Antibody edits against a mycobacterial oxidase

The target is pyridoxamine 5'-phosphate oxidase from Mycobacteriaceae: MTSLYPQPAVAMTTDECWARLSSMSLGRLVTVAGGEPEIVPVNFAVQRRTVIIRTGPGTKLRDVQTNPRVLFEVDDHTFETGWSVVVRGEASVLTDADEIAGAERAQVLPWIASPKDTFIRIDPTAIHGRVFSFLSQQNISYESR

The starting antibody Fv, numbered sequentially along each chain: VH: EVQLEQSGAELMKPGASVKISCKATGYPLTDADIEWIKQRPGHSLEWIGEIRPKFGITYYNEKVKGKVTFTADASSNTAYMQLSSLTSEDSAVYYCARVNYKGFYWGQGTTLTVSS VL: DIELTQSPATLSVTPGDSVSLSCRASQSLKLNLHWYQQKSHESPRLLIKYANLLESGIPSRFSGSGSGTDFTLSINSVETEDFGVYFCQQDLSLALTFGGGTKLDIK

Predicted structure:
């Protein structure tokens, strides 16, 4: 017998993970350059099970070019349920005109964009996510004791 | 000049397995994803799945789960699709394609006929 | 899966006519919709990428428009080499999906 209580979270399928990401426009990019982790909020869109990020110049472009191995996370909740999705992958700063044209078609929000903006694409190597039930799981776990 | 060259037509018996090849020239196979697409006579195109050779990641259409296996060999610059337990429903032309922002390139197609 | 519905199923036209082919998606694609031409016994040929970008080498009589769920391929002054089947295809999400096609007959 491994547990007296139900698990508080349910694993998502890969399809569910990508569907959840597709409904959102803000996530968190985690980079590690020179042993230094950074986490920053980014606007993104999903395109063909990749993550497209539109960003201005700055540290995250430099960090991605130094070390392309990144994490990307999105979560959301209501008072009844919550979920989180993590993408592990390789990030590329897009410089090719055809790549940029394709990335522009992802329509990363918010729409206020600068001509100086660049695109980062994350090619995933793994994706996983979990769904939480706040009211039901809390009541069951607490009262089942 | 990117090209995708597929293996030749196949005539197979029900229950057999077949492996269709897709050789890329003009670029390293790891630079782009390969889509596999089925077209039965008089029907539209149906996506079978894709392989992302850089990481060896595959995505399969749920409809073909368990029927199809994708592999890639970077040393020969060739992607492969294996179909198992063939039935007459597998008779079709099969395409490999590069369908992405870096370019849209299609192989010439491989005709598979499954008949008793 | 994102369904793509093309209409009409068949168009018969005289060379010189202008035509419009419709592709409707079951959910928003934004601009991630592509148009192909397929002639008998050939692989598909890309015409328009990302809703409205003309592929290199494709005649300018072809154009694309629309976004979201409603897309149109237009052929201005159809020529005899334009007969064949036209497909729309989305690659916003996996599974990639194709429309049922519109057959363009020229007589």
């Amino acid at each position: 017998m491994t547990s007296l209580y139900p698990q508080p979270a349910v694993a998502m399928t890969t399809d569910e993970c990508w569907a959840r990401l597709s409904s959102m426009s803000l996530g968190r990019l985690v980079t590690v350059a020179g042993g230094e982790p950074e986490i920053v909020p980014v606007n993104f869109a999903v395109q063909r099970r990749t993550v497209i990020i539109r960003t201005g110049p700055g540290t995250k472009l430099r960090d991605v070019q130094t070390n392309p191995r990144v994490l990307f996370e999105v979560d959301d909740h209501t008072f009844e349920t919550g979920w989180s999705v993590v993408v592990r992958g390789e990030a590329s700063v897009l410089t090719d005109a055809d790549e940029i044209a394709g990335a522009e078609r992802a329509q990363v929000l918010p729409w206020i964009a600068s001509p100086k903006d660049t695109f980062i694409r994350i090619d995933p190597t793994a994706i996983h996510g979990r769904v939480f039930s706040f009211l039901s799981q809390q009541n069951i776990s607490y009262e089942s004791r | 000049e990117v090209q995708l060259e597929q293996s030749g037509a196949e005539l197979m018996k029900p229950g057999a397995s077949v492996k269709i090849s897709c050789k890329a020239t003009g670029y390293p196979l790891t630079d782009a994803d390969i889509e596999w697409i089925k077209q039965r006579p008089g029907h539209s195109l149906e996506w079978i799945g894709e392989i992302r050779p850089k990481f060896g990641i595959t995505y399969y259409n749920e409809k073909v789960k368990g029927k199809v296996t994708f592999t890639a060999d970077a040393s020969s610059n060739t992607a492969y699709m294996q179909l198992s337990s063939l039935t007459s429903e597998d008779s079709a032309v099969y395409y490999c394609a590069r369908v992405n922002y870096k370019g849209f390139y299609w192989g010439q197609g491989t005709t598979l006929t499954v008949s008793s | 899966d994102i369904e793509l519905t093309q209409s009409p199923a068949t168009l018969s036209v005289t060379p010189g006519d202008s035509v419009s082919l419709s592709c409707r998606a079951s959910q928003s694609l934004k601009l991630n919709l592509h148009w192909y031409q397929q002639k008998s016994h050939e692989s598909p040929r890309l015409l328009i990428k990302y809703a409205n970008l003309l592929e290199s080498g494709i005649p300018s009589r072809f154009s694309g428009s629309g976004s979201g769920t409603d897309f149109t391929l237009s052929i201005n002054s159809v020529e005899t080499e334009d007969f064949g089947v036209y497909f729309c295809q989305q690659d916003l999400s996996l599974a990639l999906t194709f429309g049922g096609g519109t057959k363009l007959d020229i007589k």

Every structure and binding verdict here comes from computation, not measurement.

Q: In CDR-H3, heavy Tyr101 rests against target Glu99 and hydrogen-bonds to target Arg121, while heavy Lys102 salt-bridges that glutamate. How would binding shift with Tyr101 to Gly and Lys102 to Ser?

A: It would probably strengthen, making this the running best. Both new residues only graze the target, but light Tyr50 gains a hydrogen bond to target Gln47. A slimmer loop may let its neighbours settle better.

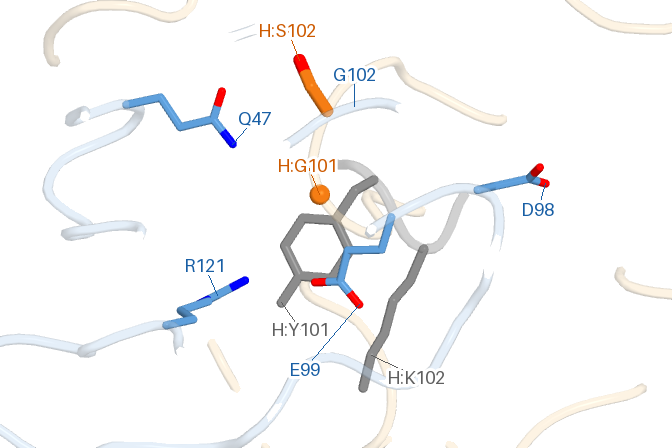
Heavy Tyr101 to Gly and Lys102 to Ser near target Gln47, Glu99 and Arg121, with old side chains gray, new ones orange and the target blue. In every panel, a dashed line is a polar contact in that particular model; the text goes by what most predictions agree on, which may be fewer bonds.

Q: Heavy Ile57 touches target Asp123, and light Leu94 lies against target Arg48 and Arg49. True or false: Ile57 to Val with Leu94 to Phe would cost some binding.

A: True, by prediction, so neither stays. The pose shifts, the phenylalanine reaches target Asp15, and heavy Asp33 and Arg52 lose salt bridges to target Arg121 and Asp123, respectively, which may explain the drop.

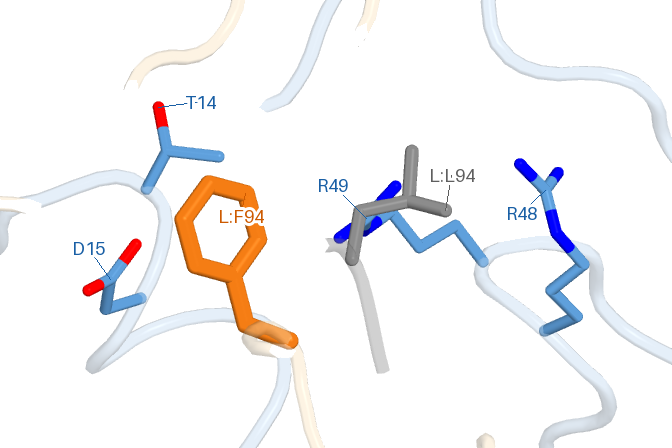
Light Leu94 to Phe beside target Asp15, Arg48 and Arg49.

Q: In CDR-L2, light Tyr50 hydrogen-bonds to target Gln47 and, like light Leu53, leans on target Arg105. How does Tyr50 to Leu with Leu53 to Glu stack up against the running best?

A: Roughly level in predicted binding, and neither is kept. The leucine still covers target Gly102 and Arg105, and the glutamate salt-bridges that arginine, perhaps offsetting the lost hydrogen bond.

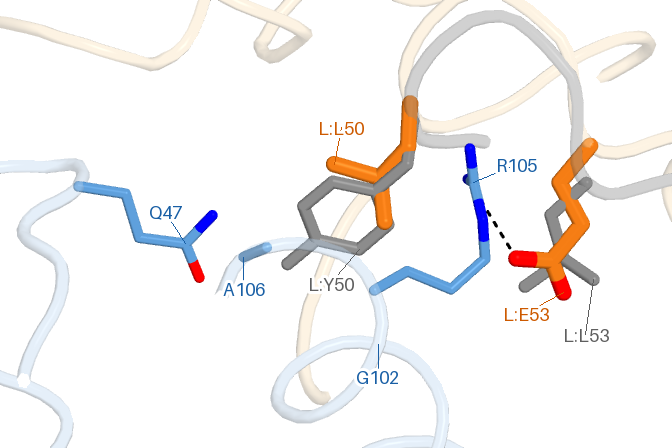
Light Tyr50 to Leu and Leu53 to Glu near target Gln47 and Arg105.

Q: Heavy Asp33 salt-bridges target Arg48 and Arg121, and light Leu94 touches target Arg48 and Arg49. How would binding respond to Asp33 to Glu with Leu94 to Phe?

A: It would likely weaken, so both are dropped. The pose moves, and the phenylalanine meets target Asp15 and Trp18. The longer acid loses its bridges and sits near the like-charged target Asp123, suggesting that reach matters alongside charge.

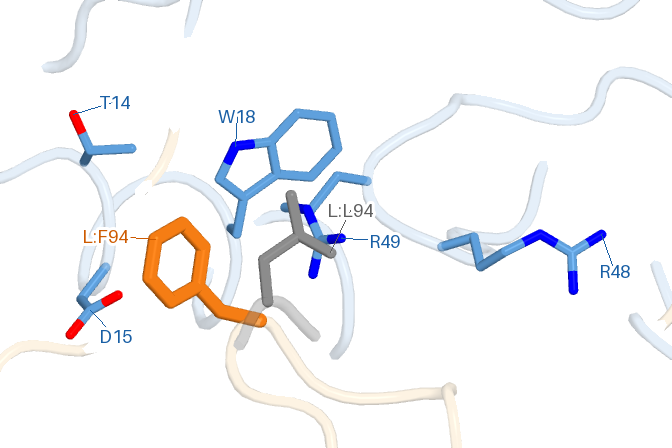
Light Leu94 to Phe among target Asp15, Trp18, Arg48 and Arg49.

Q: In CDR-H2, heavy Arg52 hydrogen-bonds to the backbone of target Arg48 and Arg49 and salt-bridges target Asp123. Heavy Phe55 covers target Glu90 and Asp123. True or false: Arg52 to Thr with Phe55 to Tyr would sacrifice binding.

A: True; the predicted loss is large, and both are discarded. No reliable placement emerges. Threonine is probably too short for the arginine's bonds, though the tyrosine may share the blame.

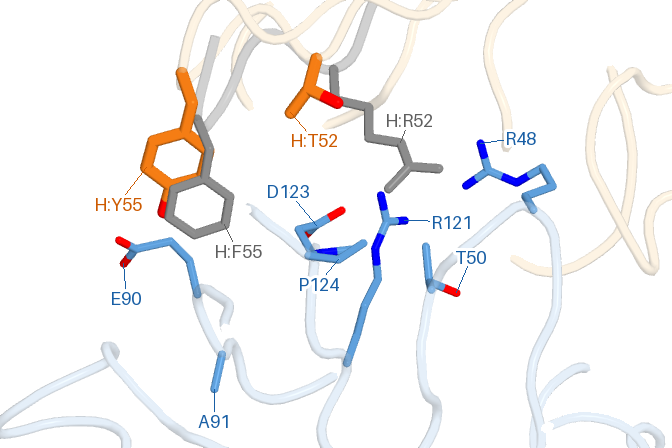
Heavy Arg52 to Thr and Phe55 to Tyr, laid onto the earlier pose, near target Arg48, Glu90 and Asp123.

Q: Heavy Val99 and Gly101 only brush target Arg48, with the glycine also near target Gln47 and Glu99. How does Val99 to Leu with Gly101 to Tyr compare with the running best?

A: Behind it in predicted binding, so neither stays. The tyrosine regains its bond to target Arg121 and the leucine's backbone bonds to target Arg48, but heavy Asp33 loses its bridge to Arg48. Bulk in this loop may displace more useful contacts.

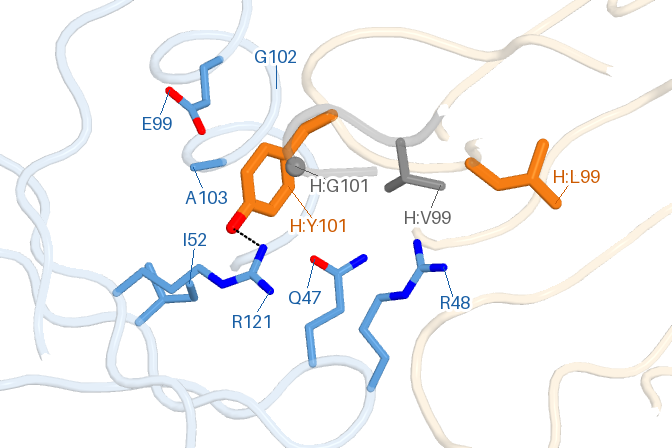
Heavy Val99 to Leu and Gly101 to Tyr near target Arg48, Glu99 and Arg121.

Q: Heavy Arg52 grips the target's backbone and Asp123, while heavy Val99 skims target Arg48. What would Arg52 to Asp with Val99 to Tyr do to binding?

A: It would likely weaken sharply, and both are dropped. The model cannot dock this candidate with confidence. Aspartate would lose the backbone bonds and could repel target Asp123, while tyrosine may crowd the loop.

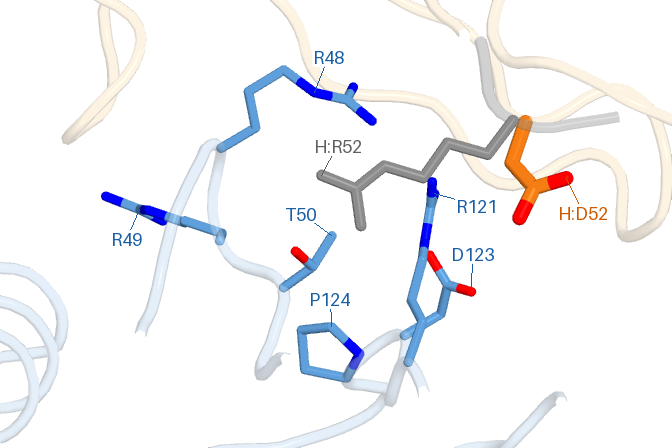
Heavy Arg52 to Asp, laid onto the earlier pose, near target Arg48, Arg49 and Asp123.

Q: Heavy Asp33 pairs with target Arg48 and Arg121, and light Tyr50 contacts target Gln47, Gly102, Arg105 and Ala106. True or false: Asp33 to Arg with Tyr50 to Asn would reduce binding.

A: True, and heavily so in the prediction; neither is kept. The binder's position becomes uncertain. A positive charge facing target arginines is the likelier cause, though the edits are not separated.

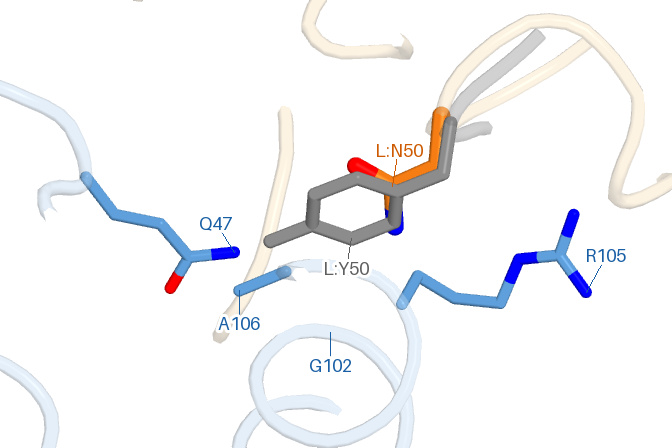
Light Tyr50 to Asn near target Gln47, Gly102 and Arg105.

Q: In CDR-L1, light Lys30 hydrogen-bonds to the backbone of target Ser22, and light Asn32 bonds to target Gln47. Where does Lys30 to Asn with Asn32 to Ser stand against the running best?

A: Behind it in modelled binding, so both go. The new asparagine just grazes target Val108 and the serine has no lasting contact. The shorter side chains probably cannot reach the old partners.

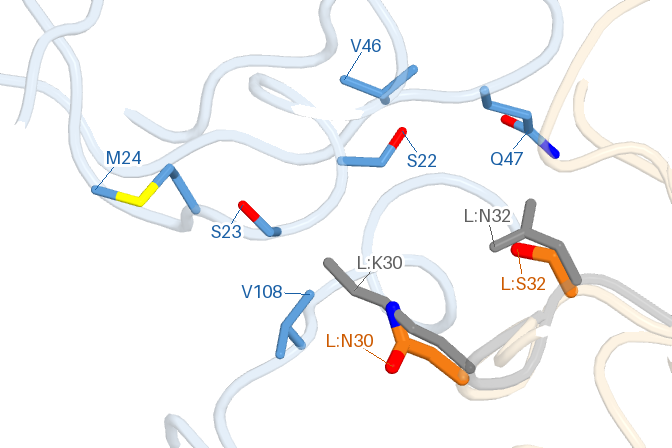
Light Lys30 to Asn and Asn32 to Ser near target Ser22, Gln47 and Val108.

Q: Light Tyr50 bonds to target Gln47 and lies along the helix bearing target Arg105. Light Leu94 meets target Arg48 and Arg49. How would binding shift with Tyr50 to Lys and Leu94 to Phe?

A: It would probably strengthen, and this becomes the running best. Lysine keeps the Gln47 bond and most helix contacts, phenylalanine lies against both arginines, and heavy Gly101 gains a backbone bond to target Arg48. Aromatic rings suit arginine's flat end, but this one also appeared in weaker candidates, so its value may depend on context.

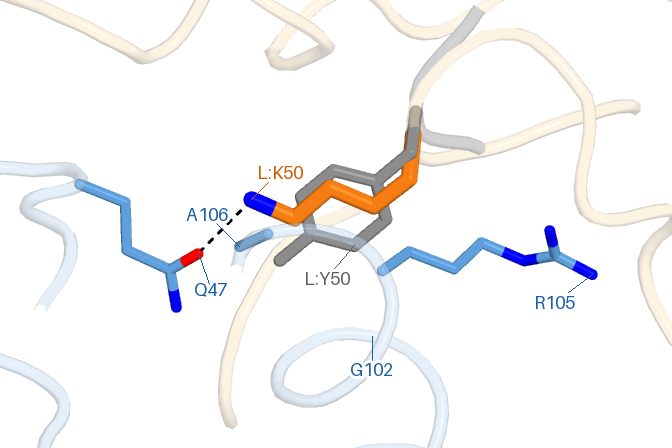
Light Tyr50 to Lys near target Gln47, Gly102 and Arg105.

Q: Light Lys50 contacts target Gln47, Gly102 and Arg105, while light Ala95 has no steady partner. True or false: Lys50 to Tyr with Ala95 to Pro would cost binding.

A: False; predicted binding is about the same, and the running best stands. Tyrosine makes similar contacts and proline makes no lasting ones, suggesting that lysine's charge is not essential.

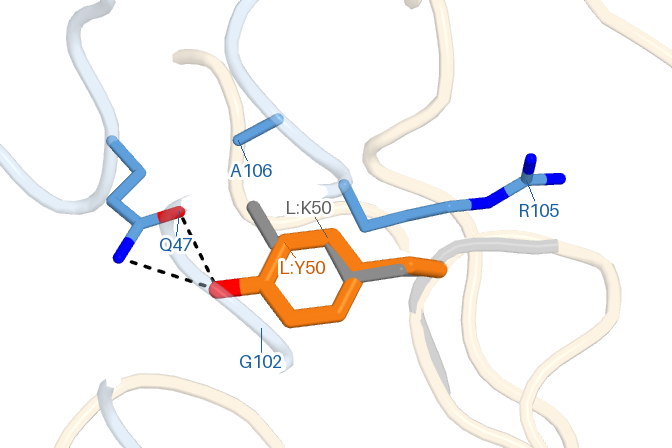
Light Lys50 to Tyr near target Gln47, Arg105 and Ala106.

Q: Heavy Ala32, in CDR-H1, has no steady target contact, and light Lys50 touches target Gln47, Gly102 and Arg105. How does Ala32 to Gly with Lys50 to Tyr stack up?

A: Far behind in predicted binding, so neither stays. The pose shifts, tyrosine touches only target Arg105, and heavy Asp33 loses its bridge to target Arg48. Since tyrosine was tolerated before, the glycine may be loosening the loop that holds Asp33.

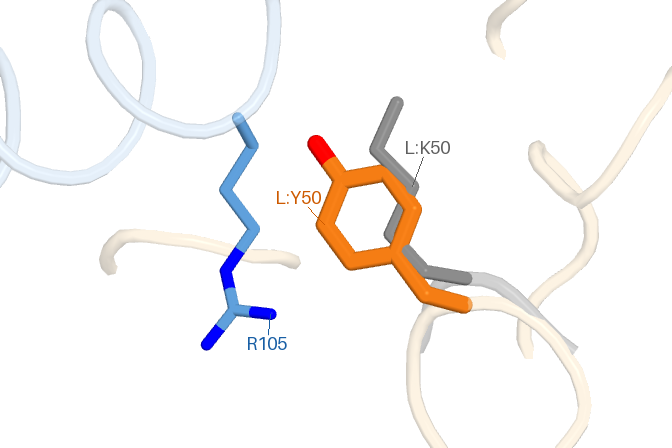
Light Lys50 to Tyr beside target Arg105, with the old binder laid onto the new pose.

Q: In CDR-L3, light Asp91 and Leu96 both press on target Arg48, with Asp91 also bonding to it backbone to backbone. How would binding change with Asp91 to Ser and Leu96 to Gln?

A: It would likely fall steeply, and both are dropped. Serine still touches Arg48 but loses the backbone bond, and glutamine hardly reaches it. The pocket around that arginine probably loosens.

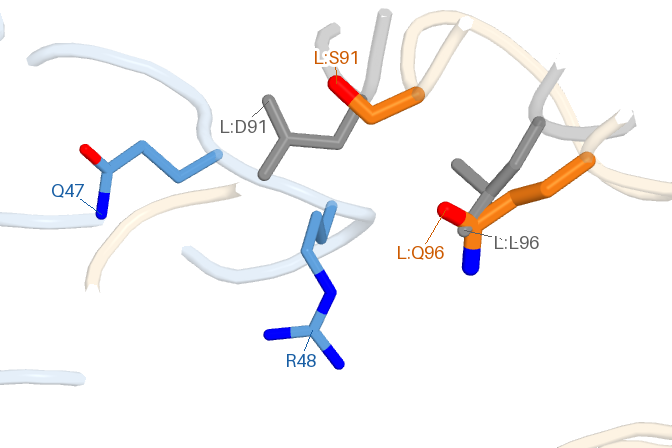
Light Asp91 to Ser and Leu96 to Gln near target Gln47 and Arg48.

Q: Heavy Phe55 lies over target Glu90 and Asp123, and heavy Tyr59 over target Arg49. True or false: Phe55 to His with Tyr59 to Trp would give up binding.

A: True, with a large predicted loss; neither is kept. No trustworthy complex emerges, so contacts cannot explain the result. Ring size or polarity may matter here.

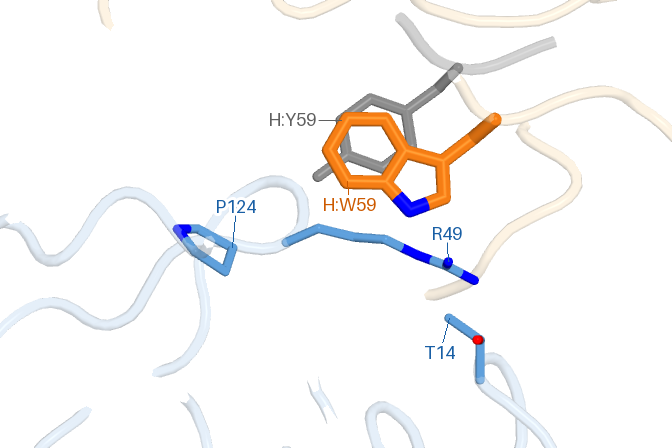
Heavy Tyr59 to Trp near target Thr14, Arg49 and Pro124.

Q: Light Asn52 hydrogen-bonds to target Arg105, and light Leu96 flanks target Arg48. How does Asn52 to Trp with Leu96 to Tyr fare against the running best?

A: Behind it in predicted binding, so both go. Tryptophan finds no steady contact. Tyrosine still meets Arg48, but heavy Tyr59 leaves target Arg49. The lost hydrogen bond or the added bulk could be responsible.

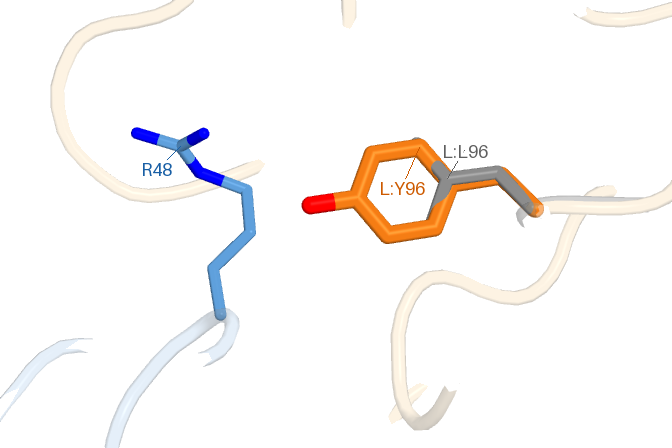
Light Leu96 to Tyr beside target Arg48, with the old binder laid onto the new pose.

The overall best carries heavy Tyr101 to Gly and Lys102 to Ser, plus light Tyr50 to Lys and Leu94 to Phe. Its modelled interface is confident, and its predicted binding is far better than the start's.

Its sequence: VH: EVQLEQSGAELMKPGASVKISCKATGYPLTDADIEWIKQRPGHSLEWIGEIRPKFGITYYNEKVKGKVTFTADASSNTAYMQLSSLTSEDSAVYYCARVNGSGFYWGQGTTLTVSS VL: DIELTQSPATLSVTPGDSVSLSCRASQSLKLNLHWYQQKSHESPRLLIKKANLLESGIPSRFSGSGSGTDFTLSINSVETEDFGVYFCQQDLSFALTFGGGTKLDIK

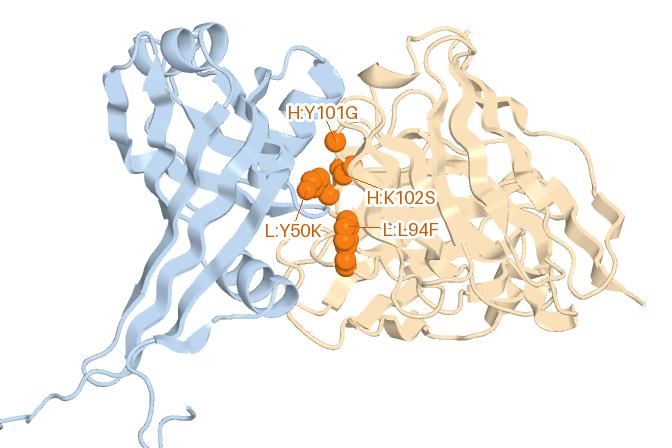
The final complex, with the target pale blue, the binder pale orange and changed side chains as orange spheres.

Because the edits came in pairs, single-position lessons are inferences. The predictions favor enclosing target Arg48 with the acids heavy Asp33, Glu35 and Glu50, lined by heavy Val99 and light Asp91, Phe94 and Leu96. They favor heavy Arg52 reaching the target's backbone and Asp123, heavy Phe55 over target Glu90, heavy Tyr59 over target Arg49, and small residues at heavy 101 and 102.

Toward target Gln47 and Arg105, light 50 accepts lysine or tyrosine, with light Asn52 bonding to the arginine and the long light Lys30 reaching target Ser22. The predictions disfavor lengthening heavy Asp33 or reversing its charge, placing glycine just before it, replacing heavy Arg52, adding bulk to CDR-H3, and disturbing the pocket around target Arg48.